# Fitting a minibinder to a greasy patch on TsaE

A phenylalanine stands at the end of a glutamate-rich helix in TsaE, offering an aromatic ring amid negative charge. The target, bacterial tRNA threonylcarbamoyladenosine biosynthesis protein TsaE, is paired here with a 74-residue minibinder. Every structure and every change in binding below comes from a model's predictions, with nothing measured.

Target: MSKLVIRDEKQTRKFGLKLADKLKSGNIVALIGDLGTGKTALTKYIAEGLDVKETITSPTFTIVQEYQDGRLPLYHFDVYRIKDVEEMFEIGYEEYFFGNGVCIVEWADLISEIIPEDAIVIHLSYGEREGERIYDIKGLEAGL

Starting binder: MSPAELRKSLIRRLIRLANRNPRRLRESPRLRRFARQAFLIAKAKIDSGVIRTDEEAERLMERFAREFEELAAQ

Predicted complex (target, then binder):
């Protein structure tokens, strides 16, 4: 587990691009943090690092959005509106989480029960200074 | 225990079963189909009243876990 201080948007982008370079087929990135901590911004930079060309928007209503135009399939989840984890079975989450692409899951703590043990988990919180974020990272090897 | 509470409990157990073996699930479409079918069977039995107690749900989960491990060993 590692802790990073992210001071501005430029550092968010640098981190997102570096993380994307380490991602492989089958990886899951679970993002946990309050509204406004930058989960979607980080998702956009990870997608940039995967060479996704389509505009990234959080699929809050549709739960999952697929992007196939980068170097790996990207499955972007926003589970904010999920009331019961059985809704994840209804959309066929197992084919995404255990498939051949990369999953990024916003609000992953709401479905913590289905996040696999080998997922990369990033807790985003506000730092002490204005504009700062703290990324508390688990499930990723050192070097970020 | 209400049918909704029983369903949540059983689904939680299926999730824990699947999440203990993520590598096996990634390698086997057959295991993924089994996990999904196990969910559908469990839901149907609870919604129809065939399974009404935590003990009955536990017996069903024990059968699913055995079948899951047998398929994973192939």
């Amino acid at each position: 587990m590692s802790k990073l201080v992210i001071r501005d948007e430029k550092q968010t982008r640098k981190f997102g691009l570096k993380l994307a370079d380490k991602l492989k087929s089958g990886n899951i990135v679970a993002l946990i943090g309050d509204l406004g901590t930058g989960k979607t911004a980080l998702t956009k930079y990870i997608a940039e690092g995967l060479d996704v060309k389509e505009t990234i928007t959080s699929p809050t209503f549709t739960i999952v959005q697929e992007y196939q135009d980068g170097r790996l399939p990207l499955y972007h989840f926003d589970v904010y509106r999920i009331k019961d984890v059985e809704e994840m079975f209804e959309i066929g989450y197992e084919e995404y989480f255990f498939g051949n692409g990369v999953c990024i899951v916003e609000w992953a703590d709401l479905i913590s029960e289905i996040i696999p043990e080998d997922a990369i988990v990033i807790h985003l919180s506000y730092g002490e200074r204005e504009g700062e974020r703290i990324y508390d990272i688990k499930g990723l090897e050192a070097g970020l | 225990m209400s049918p909704a509470e029983l369903r949540k409990s059983l689904i939680r157990r299926l999730i824990r079963l699947a999440n203990r073996n993520p590598r096996r699930l990634r390698e086997s479409p057959r295991l993924r189909r089994f996990a999904r079918q196990a969910f559908l069977i469990a839901k149907a039995k609870i919604d129809s009243g065939v399974i009404r107690t935590d003990e009955e749900a536990e017996r069903l989960m024990e059968r699913f876990a055995r079948e899951f491990e047998e398929l994973a060993a192939q």

That ring is the target's Phe98. The binder's first helix runs past it and the target's Phe89, while the second brings arginines to the target's Glu94 and Glu95. Each candidate is built on the incumbent, the best design so far, and compared with it.

## p.Ala18Met

The binder's Ala18, in the first helix, makes no lasting contact with the target. Provided p.Ala18Met is present, the binder's hold is predicted to tighten greatly, and this candidate becomes the incumbent.

Met18 reaches the target's Phe89 and Tyr93. Its long, flexible, nonpolar side chain probably fills space that alanine leaves empty.

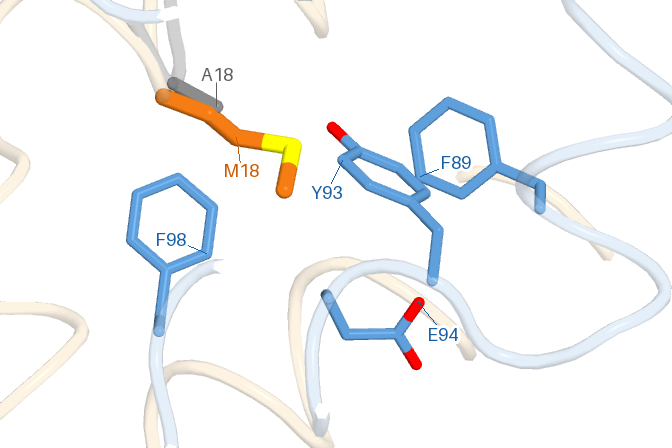
The p.Ala18Met site with target Phe89, Tyr93, Glu94 and Phe98, showing the old side chain in gray, the new in orange and target residues in blue. Each close-up shows one of several predicted models, with close polar atoms joined by dashes; the discussion ignores those that don't recur across predictions.

## p.Leu31Gly and p.Phe39Tyr

In the binder's second helix, Leu31 has no regular target partner, while Phe39 lies against the target's Glu86, Phe89 and Glu90. Carrying both mutations, the modelled complex appears less stable than the incumbent.

Tyr39 keeps those neighbors and adds hydrogen bonds to both glutamates, while Gly31 stays off the interface. Glycine may weaken the helix, but the two effects cannot be separated.

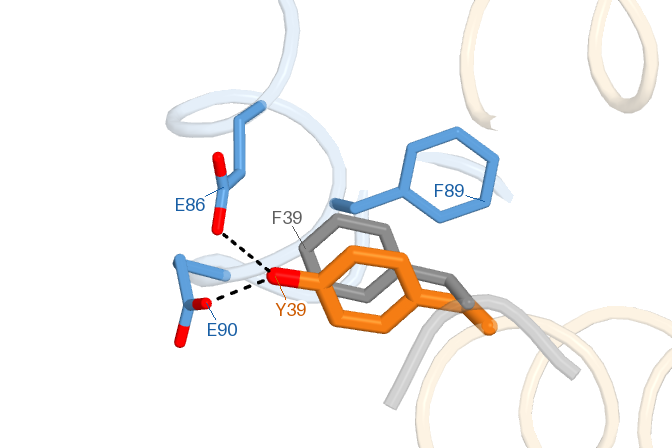
The p.Phe39Tyr site with target Glu86, Phe89 and Glu90.

## p.Arg32Gly

The binder's Arg32, in the second helix, touches the target's Glu94 and Phe98 and forms a salt bridge with Glu95. For p.Arg32Gly, the predicted result is a loss of binding relative to the incumbent.

Gly32 only grazes Glu94. The binder's Arg36 takes over the bridge to Glu95, apparently without making up for the missing side chain.

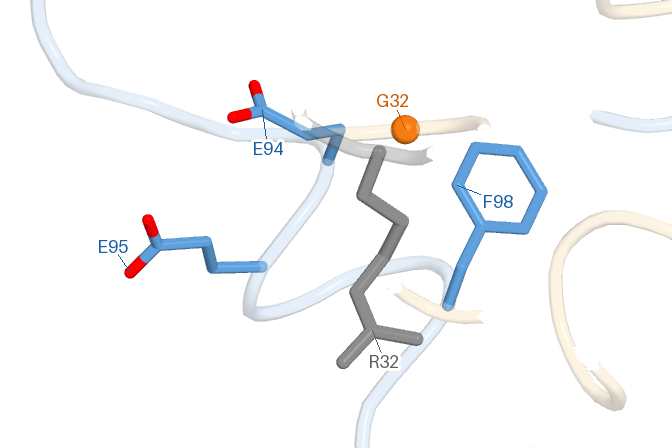
The p.Arg32Gly site with target Glu94, Glu95 and Phe98.

## p.Pro22Met and p.Arg26Ile

Late in the binder's first helix, Pro22 and Arg26 both touch the target's Phe98. Arg26 also hydrogen-bonds to the target's Gly26 backbone and forms a salt bridge with Asp118. Together, these mutations compromise predicted affinity.

Both new residues meet Phe98, and Met22 adds the target's Pro116. Isoleucine cannot make arginine's polar links, a plausible cost, though neither mutation is tested alone.

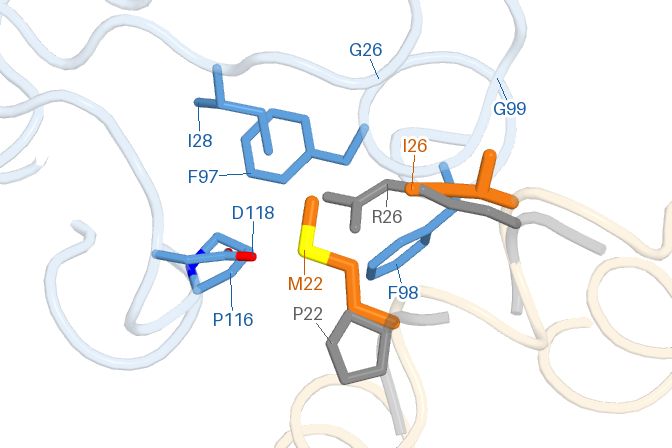
The p.Pro22Met and p.Arg26Ile sites with target Gly26, Phe98, Pro116 and Asp118.

## p.Leu25Asp

The binder's Leu25, in the first helix, rests against the target's Phe98. With p.Leu25Asp present, the binder's hold is expected to loosen sharply.

The model cannot place this candidate reliably. A carboxylate likely makes a poor neighbor for an aromatic ring on an already acidic surface.

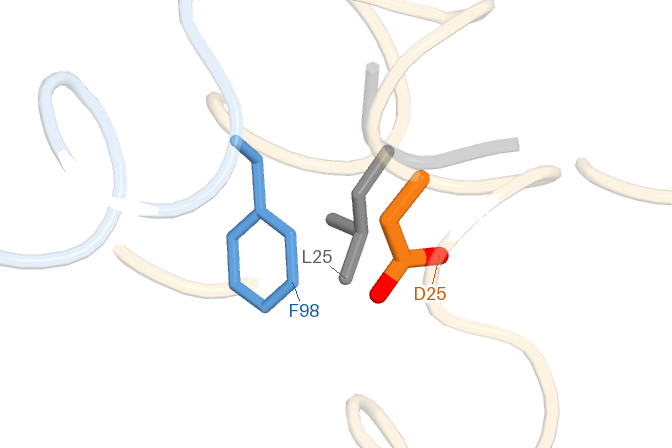
The p.Leu25Asp site with target Phe98.

## p.Arg26Phe

This mutation alone replaces the binder's Arg26, partner of the target's Gly26, Phe98 and Asp118. Carrying p.Arg26Phe, the predicted complex appears less stable than the incumbent.

Phe26 settles against the target's Ser25, Gly26 and Gly99. These loop contacts seem a poor trade for the hydrogen bond, salt bridge and Phe98 contact.

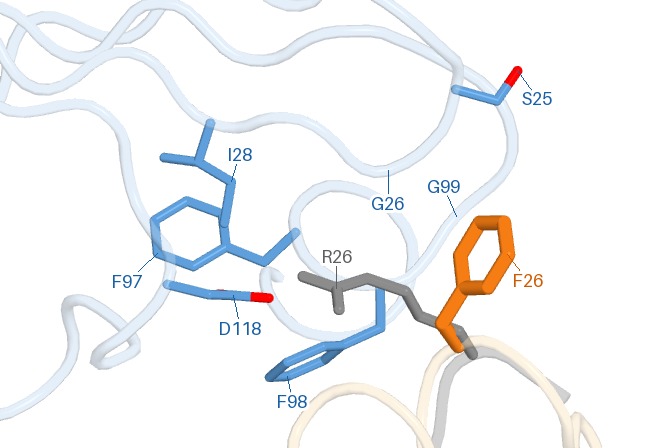
The p.Arg26Phe site with target Ser25, Gly26, Phe98, Gly99 and Asp118.

## p.Met18Lys

The binder's Met18 nestles against the target's Phe89 and Tyr93. For p.Met18Lys, computed binding falls below the incumbent's.

Lys18 leaves both rings and forms a salt bridge with the target's Glu94. Covering the aromatic patch appears to be worth more here than another charge pair.

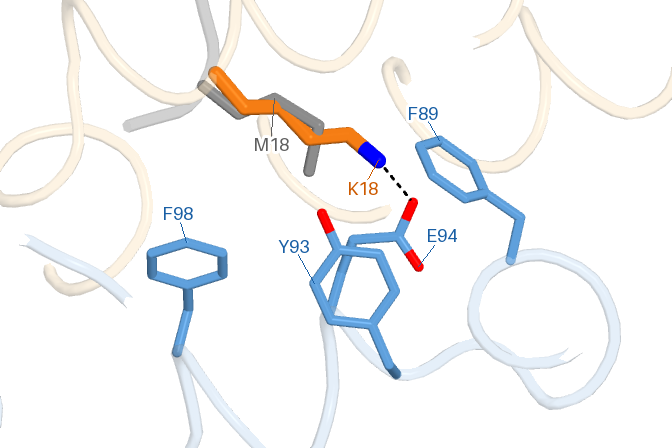
The p.Met18Lys site with target Phe89, Tyr93, Glu94 and Phe98.

## p.Ile15Leu and p.Met18Ala

The binder's Ile15, in the first helix, touches the target's Val85, Phe89 and Ile114, and its Met18 touches Phe89 and Tyr93. The paired mutations severely compromise predicted affinity.

Leu15 keeps isoleucine's partners and adds Tyr93, but Ala18 loses touch with the target. Undoing the earlier methionine gain probably explains much of the drop, leaving leucine's own effect unknown.

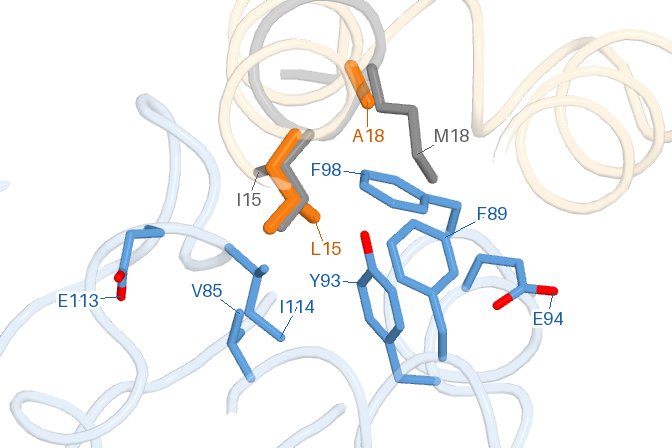
The p.Ile15Leu and p.Met18Ala sites with target Val85, Phe89, Tyr93 and Ile114.

## p.Leu25Phe

The binder's Leu25, beside the target's Phe98, now becomes aromatic. Provided p.Leu25Phe is present, the predicted hold loosens greatly.

Phe25 still meets Phe98, and the contacts do little to explain so large a loss. A rigid ring may fit less comfortably than leucine.

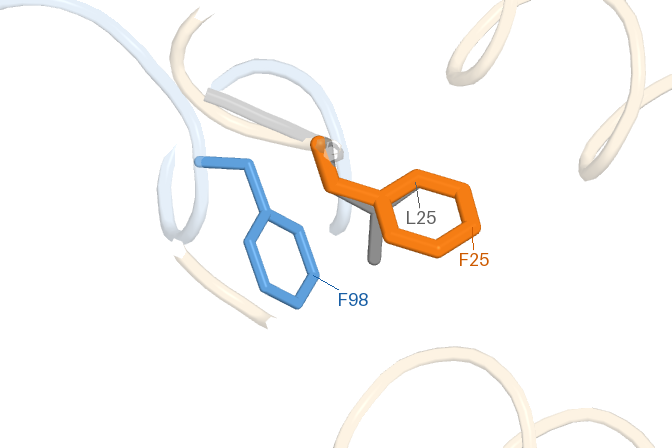
The p.Leu25Phe site with target Phe98.

## p.Ile15Val and p.Leu25Lys

The binder's Ile15 lies against the target's Val85, Phe89 and Ile114, and its Leu25 against Phe98. Carrying both mutations, the modelled complex appears far less stable than the incumbent.

No dependable binding arrangement emerges. Charge at position 25 is a suspect, as with aspartate, but the shorter valine may contribute.

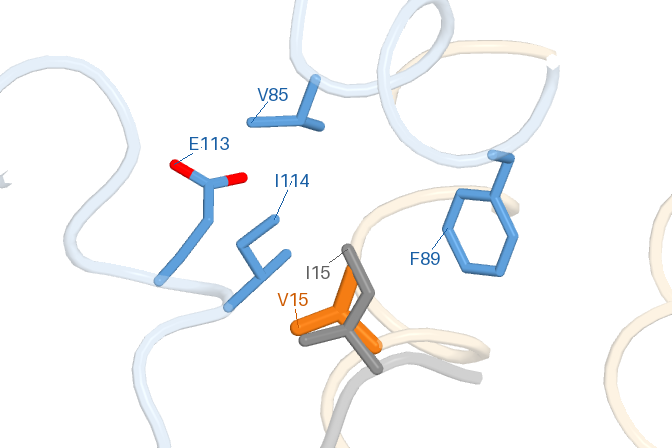
The p.Ile15Val site with target Val85, Phe89, Glu113 and Ile114.

## p.Arg26Pro

The binder's Arg26 links the target's Gly26, Phe98 and Asp118. For p.Arg26Pro, the prediction is a large loss of binding.

The binder's position becomes uncertain. Proline lacks both arginine's charge and a backbone NH, so it may distort the helix as well as remove contacts.

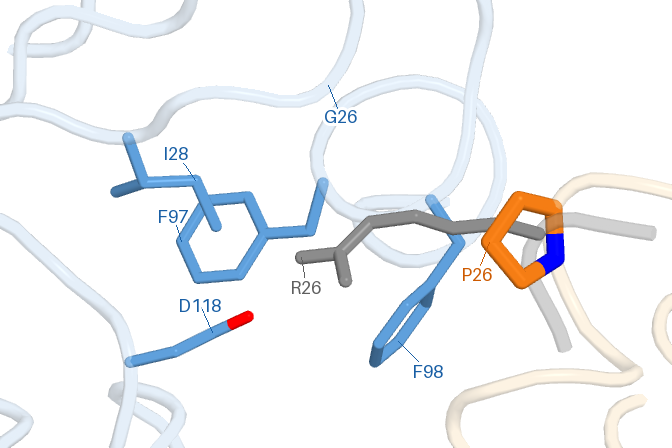
The p.Arg26Pro site with target Gly26, Phe98 and Asp118.

## p.Asn19His and p.Pro22Ile

In the first helix, the binder's Asn19 hydrogen-bonds to the target's Glu113 backbone, and its Pro22 touches Phe98. Together, the mutations boost predicted affinity, giving a new incumbent.

His19 leans on the target's Ile114 and hydrogen-bonds to its backbone, while Ile22 spans Phe98 and Pro116. Broader coverage of this edge probably helps, though neither mutation can claim the credit alone.

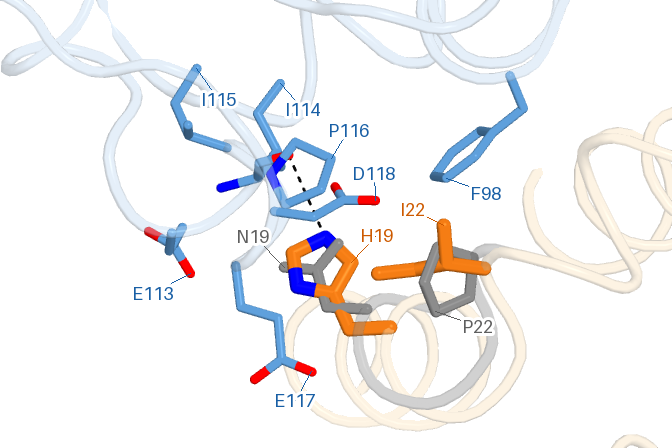
The p.Asn19His and p.Pro22Ile sites with target Phe98, Glu113, Ile114 and Pro116.

## p.Ile11His and p.Leu14Gln

The binder's Ile11 and Leu14, in the first helix, both touch the target's Phe89, and Ile11 also meets Glu86. With both mutations present, the hold is predicted to loosen.

The replacements keep those partners, and His11 adds the target's Val85. Polar side chains probably suit Phe89 less well, whichever one matters more.

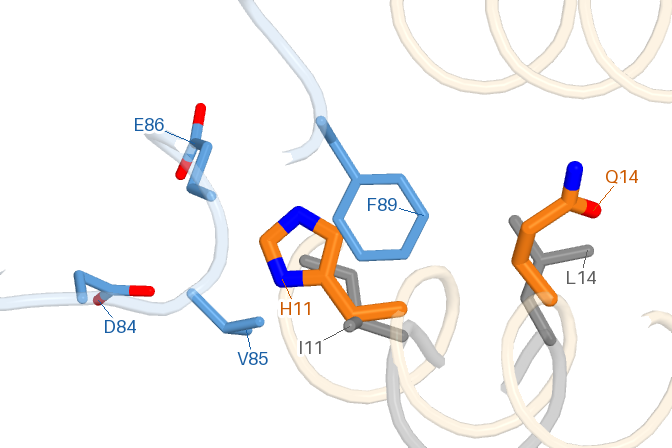
The p.Ile11His and p.Leu14Gln sites with target Val85, Glu86 and Phe89.

## p.Leu25Phe alongside His19 and Ile22

The binder's Leu25 still touches the target's Phe98 in this incumbent. Carrying p.Leu25Phe, the computed complex appears less stable, though the drop is smaller than before.

Phe25 keeps the contact and nothing else changes partners. Shape again seems the likeliest explanation.

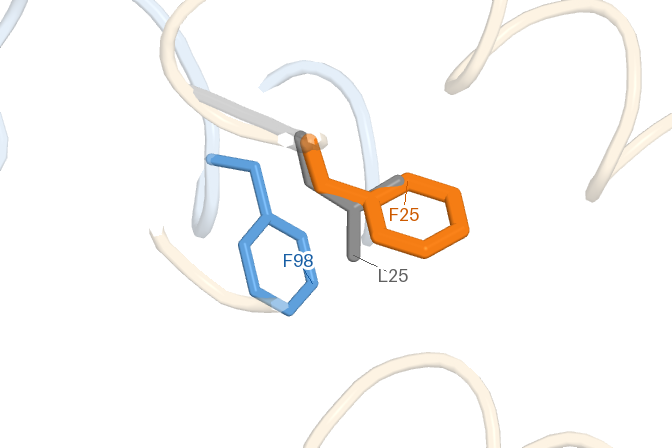
The p.Leu25Phe site with target Phe98.

## p.Leu10Phe

The binder's Leu10, in the first helix, has no persistent target contact. For p.Leu10Phe, the predicted result is a gain in binding, and this candidate becomes the incumbent.

Phe10 also stays off the target, and the binder's Arg12 loses its salt bridge to the target's Glu113. The contacts do not explain the gain, though better packing within the binder is possible.

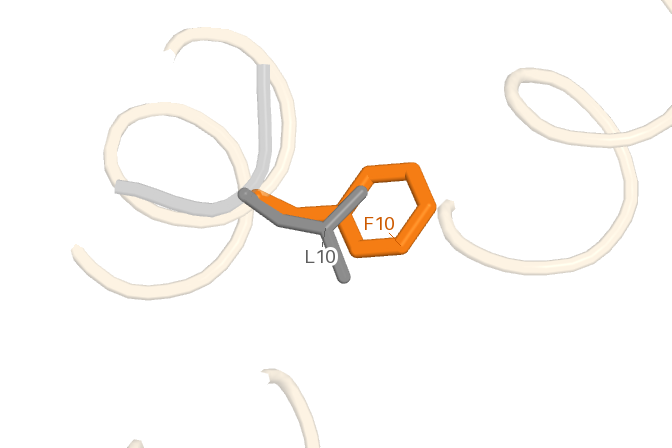
The p.Leu10Phe site, with no target residue near enough to draw.

## p.Arg26Trp and p.Arg32Tyr

The binder's Arg26 forms a salt bridge with the target's Asp118, and its Arg32 with Glu95. They also hydrogen-bond to the backbones of the target's Gly26 and Phe98, respectively. The paired mutations severely compromise predicted affinity.

Trp26 touches the target's Ser25, Gly26 and Phe98, and Tyr32 touches Glu94, Glu95 and Phe98. Neither keeps the polar links, and new bridges from other binder arginines apparently cannot compensate.

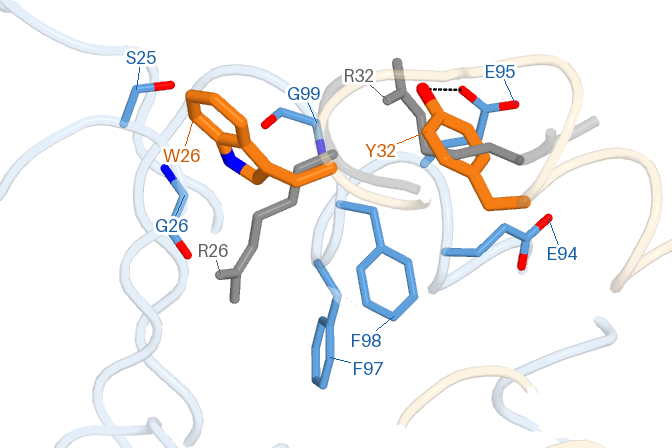
The p.Arg26Trp and p.Arg32Tyr sites with target Ser25, Gly26, Glu94, Glu95 and Phe98.

## p.Arg26Val

The binder's Arg26 still engages the target's Gly26, Phe98 and Asp118. Provided p.Arg26Val is present, the hold is expected to loosen.

Val26 retains only Phe98. Like every replacement tried here, it lacks the positive charge that seems to suit this loop region.

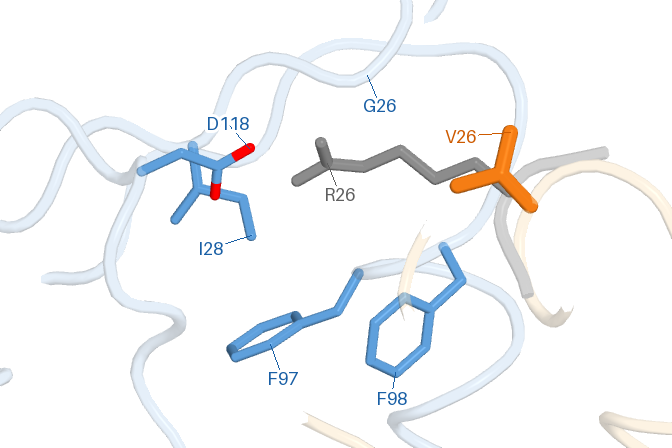
The p.Arg26Val site with target Gly26, Phe98 and Asp118.

## The resulting design

The best design carries p.Leu10Phe, p.Ala18Met, p.Asn19His and p.Pro22Ile. It is predicted to bind far better than the starting binder, with a confidently modelled interface.

Final binder: MSPAELRKSFIRRLIRLMHRNIRRLRESPRLRRFARQAFLIAKAKIDSGVIRTDEEAERLMERFAREFEELAAQ

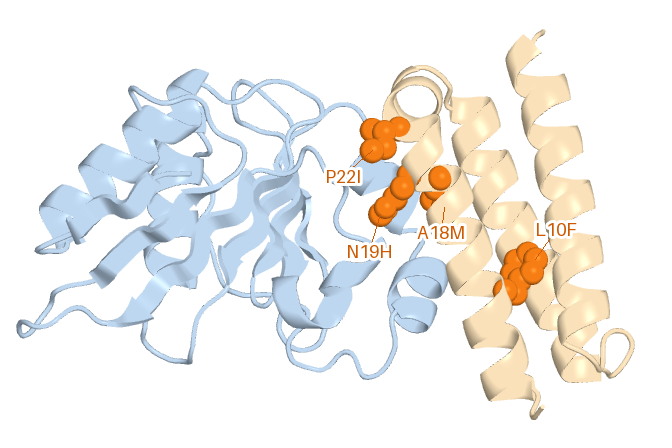
The final complex, with the target in pale blue, the binder in pale orange and the side chains that differ from the start as orange spheres.

## What TsaE wants from a binder

The predictions favor nonpolar cover for the target's aromatic patch. The binder's Met18 has the clearest support, reaching Phe89, Tyr93 and Phe98 in the final model. Its Ile11, Leu14, Ile15 and Phe39 surround Phe89, and Leu25 suits Phe98 better than any replacement tried. His19 and Ile22, favored as a pair, extend coverage to the target's Ile114 and Pro116. The binder's Phe10 helps for reasons that remain unclear.

At the acidic rim, the predictions favor keeping the binder's Arg26 and Arg32, which pair with the target's Asp118 and Glu95 and also bond to its backbone. They argue against charge at binder positions 18 and 25, an aromatic ring at 25, making 11 and 14 polar together, and trading either arginine for an uncharged residue.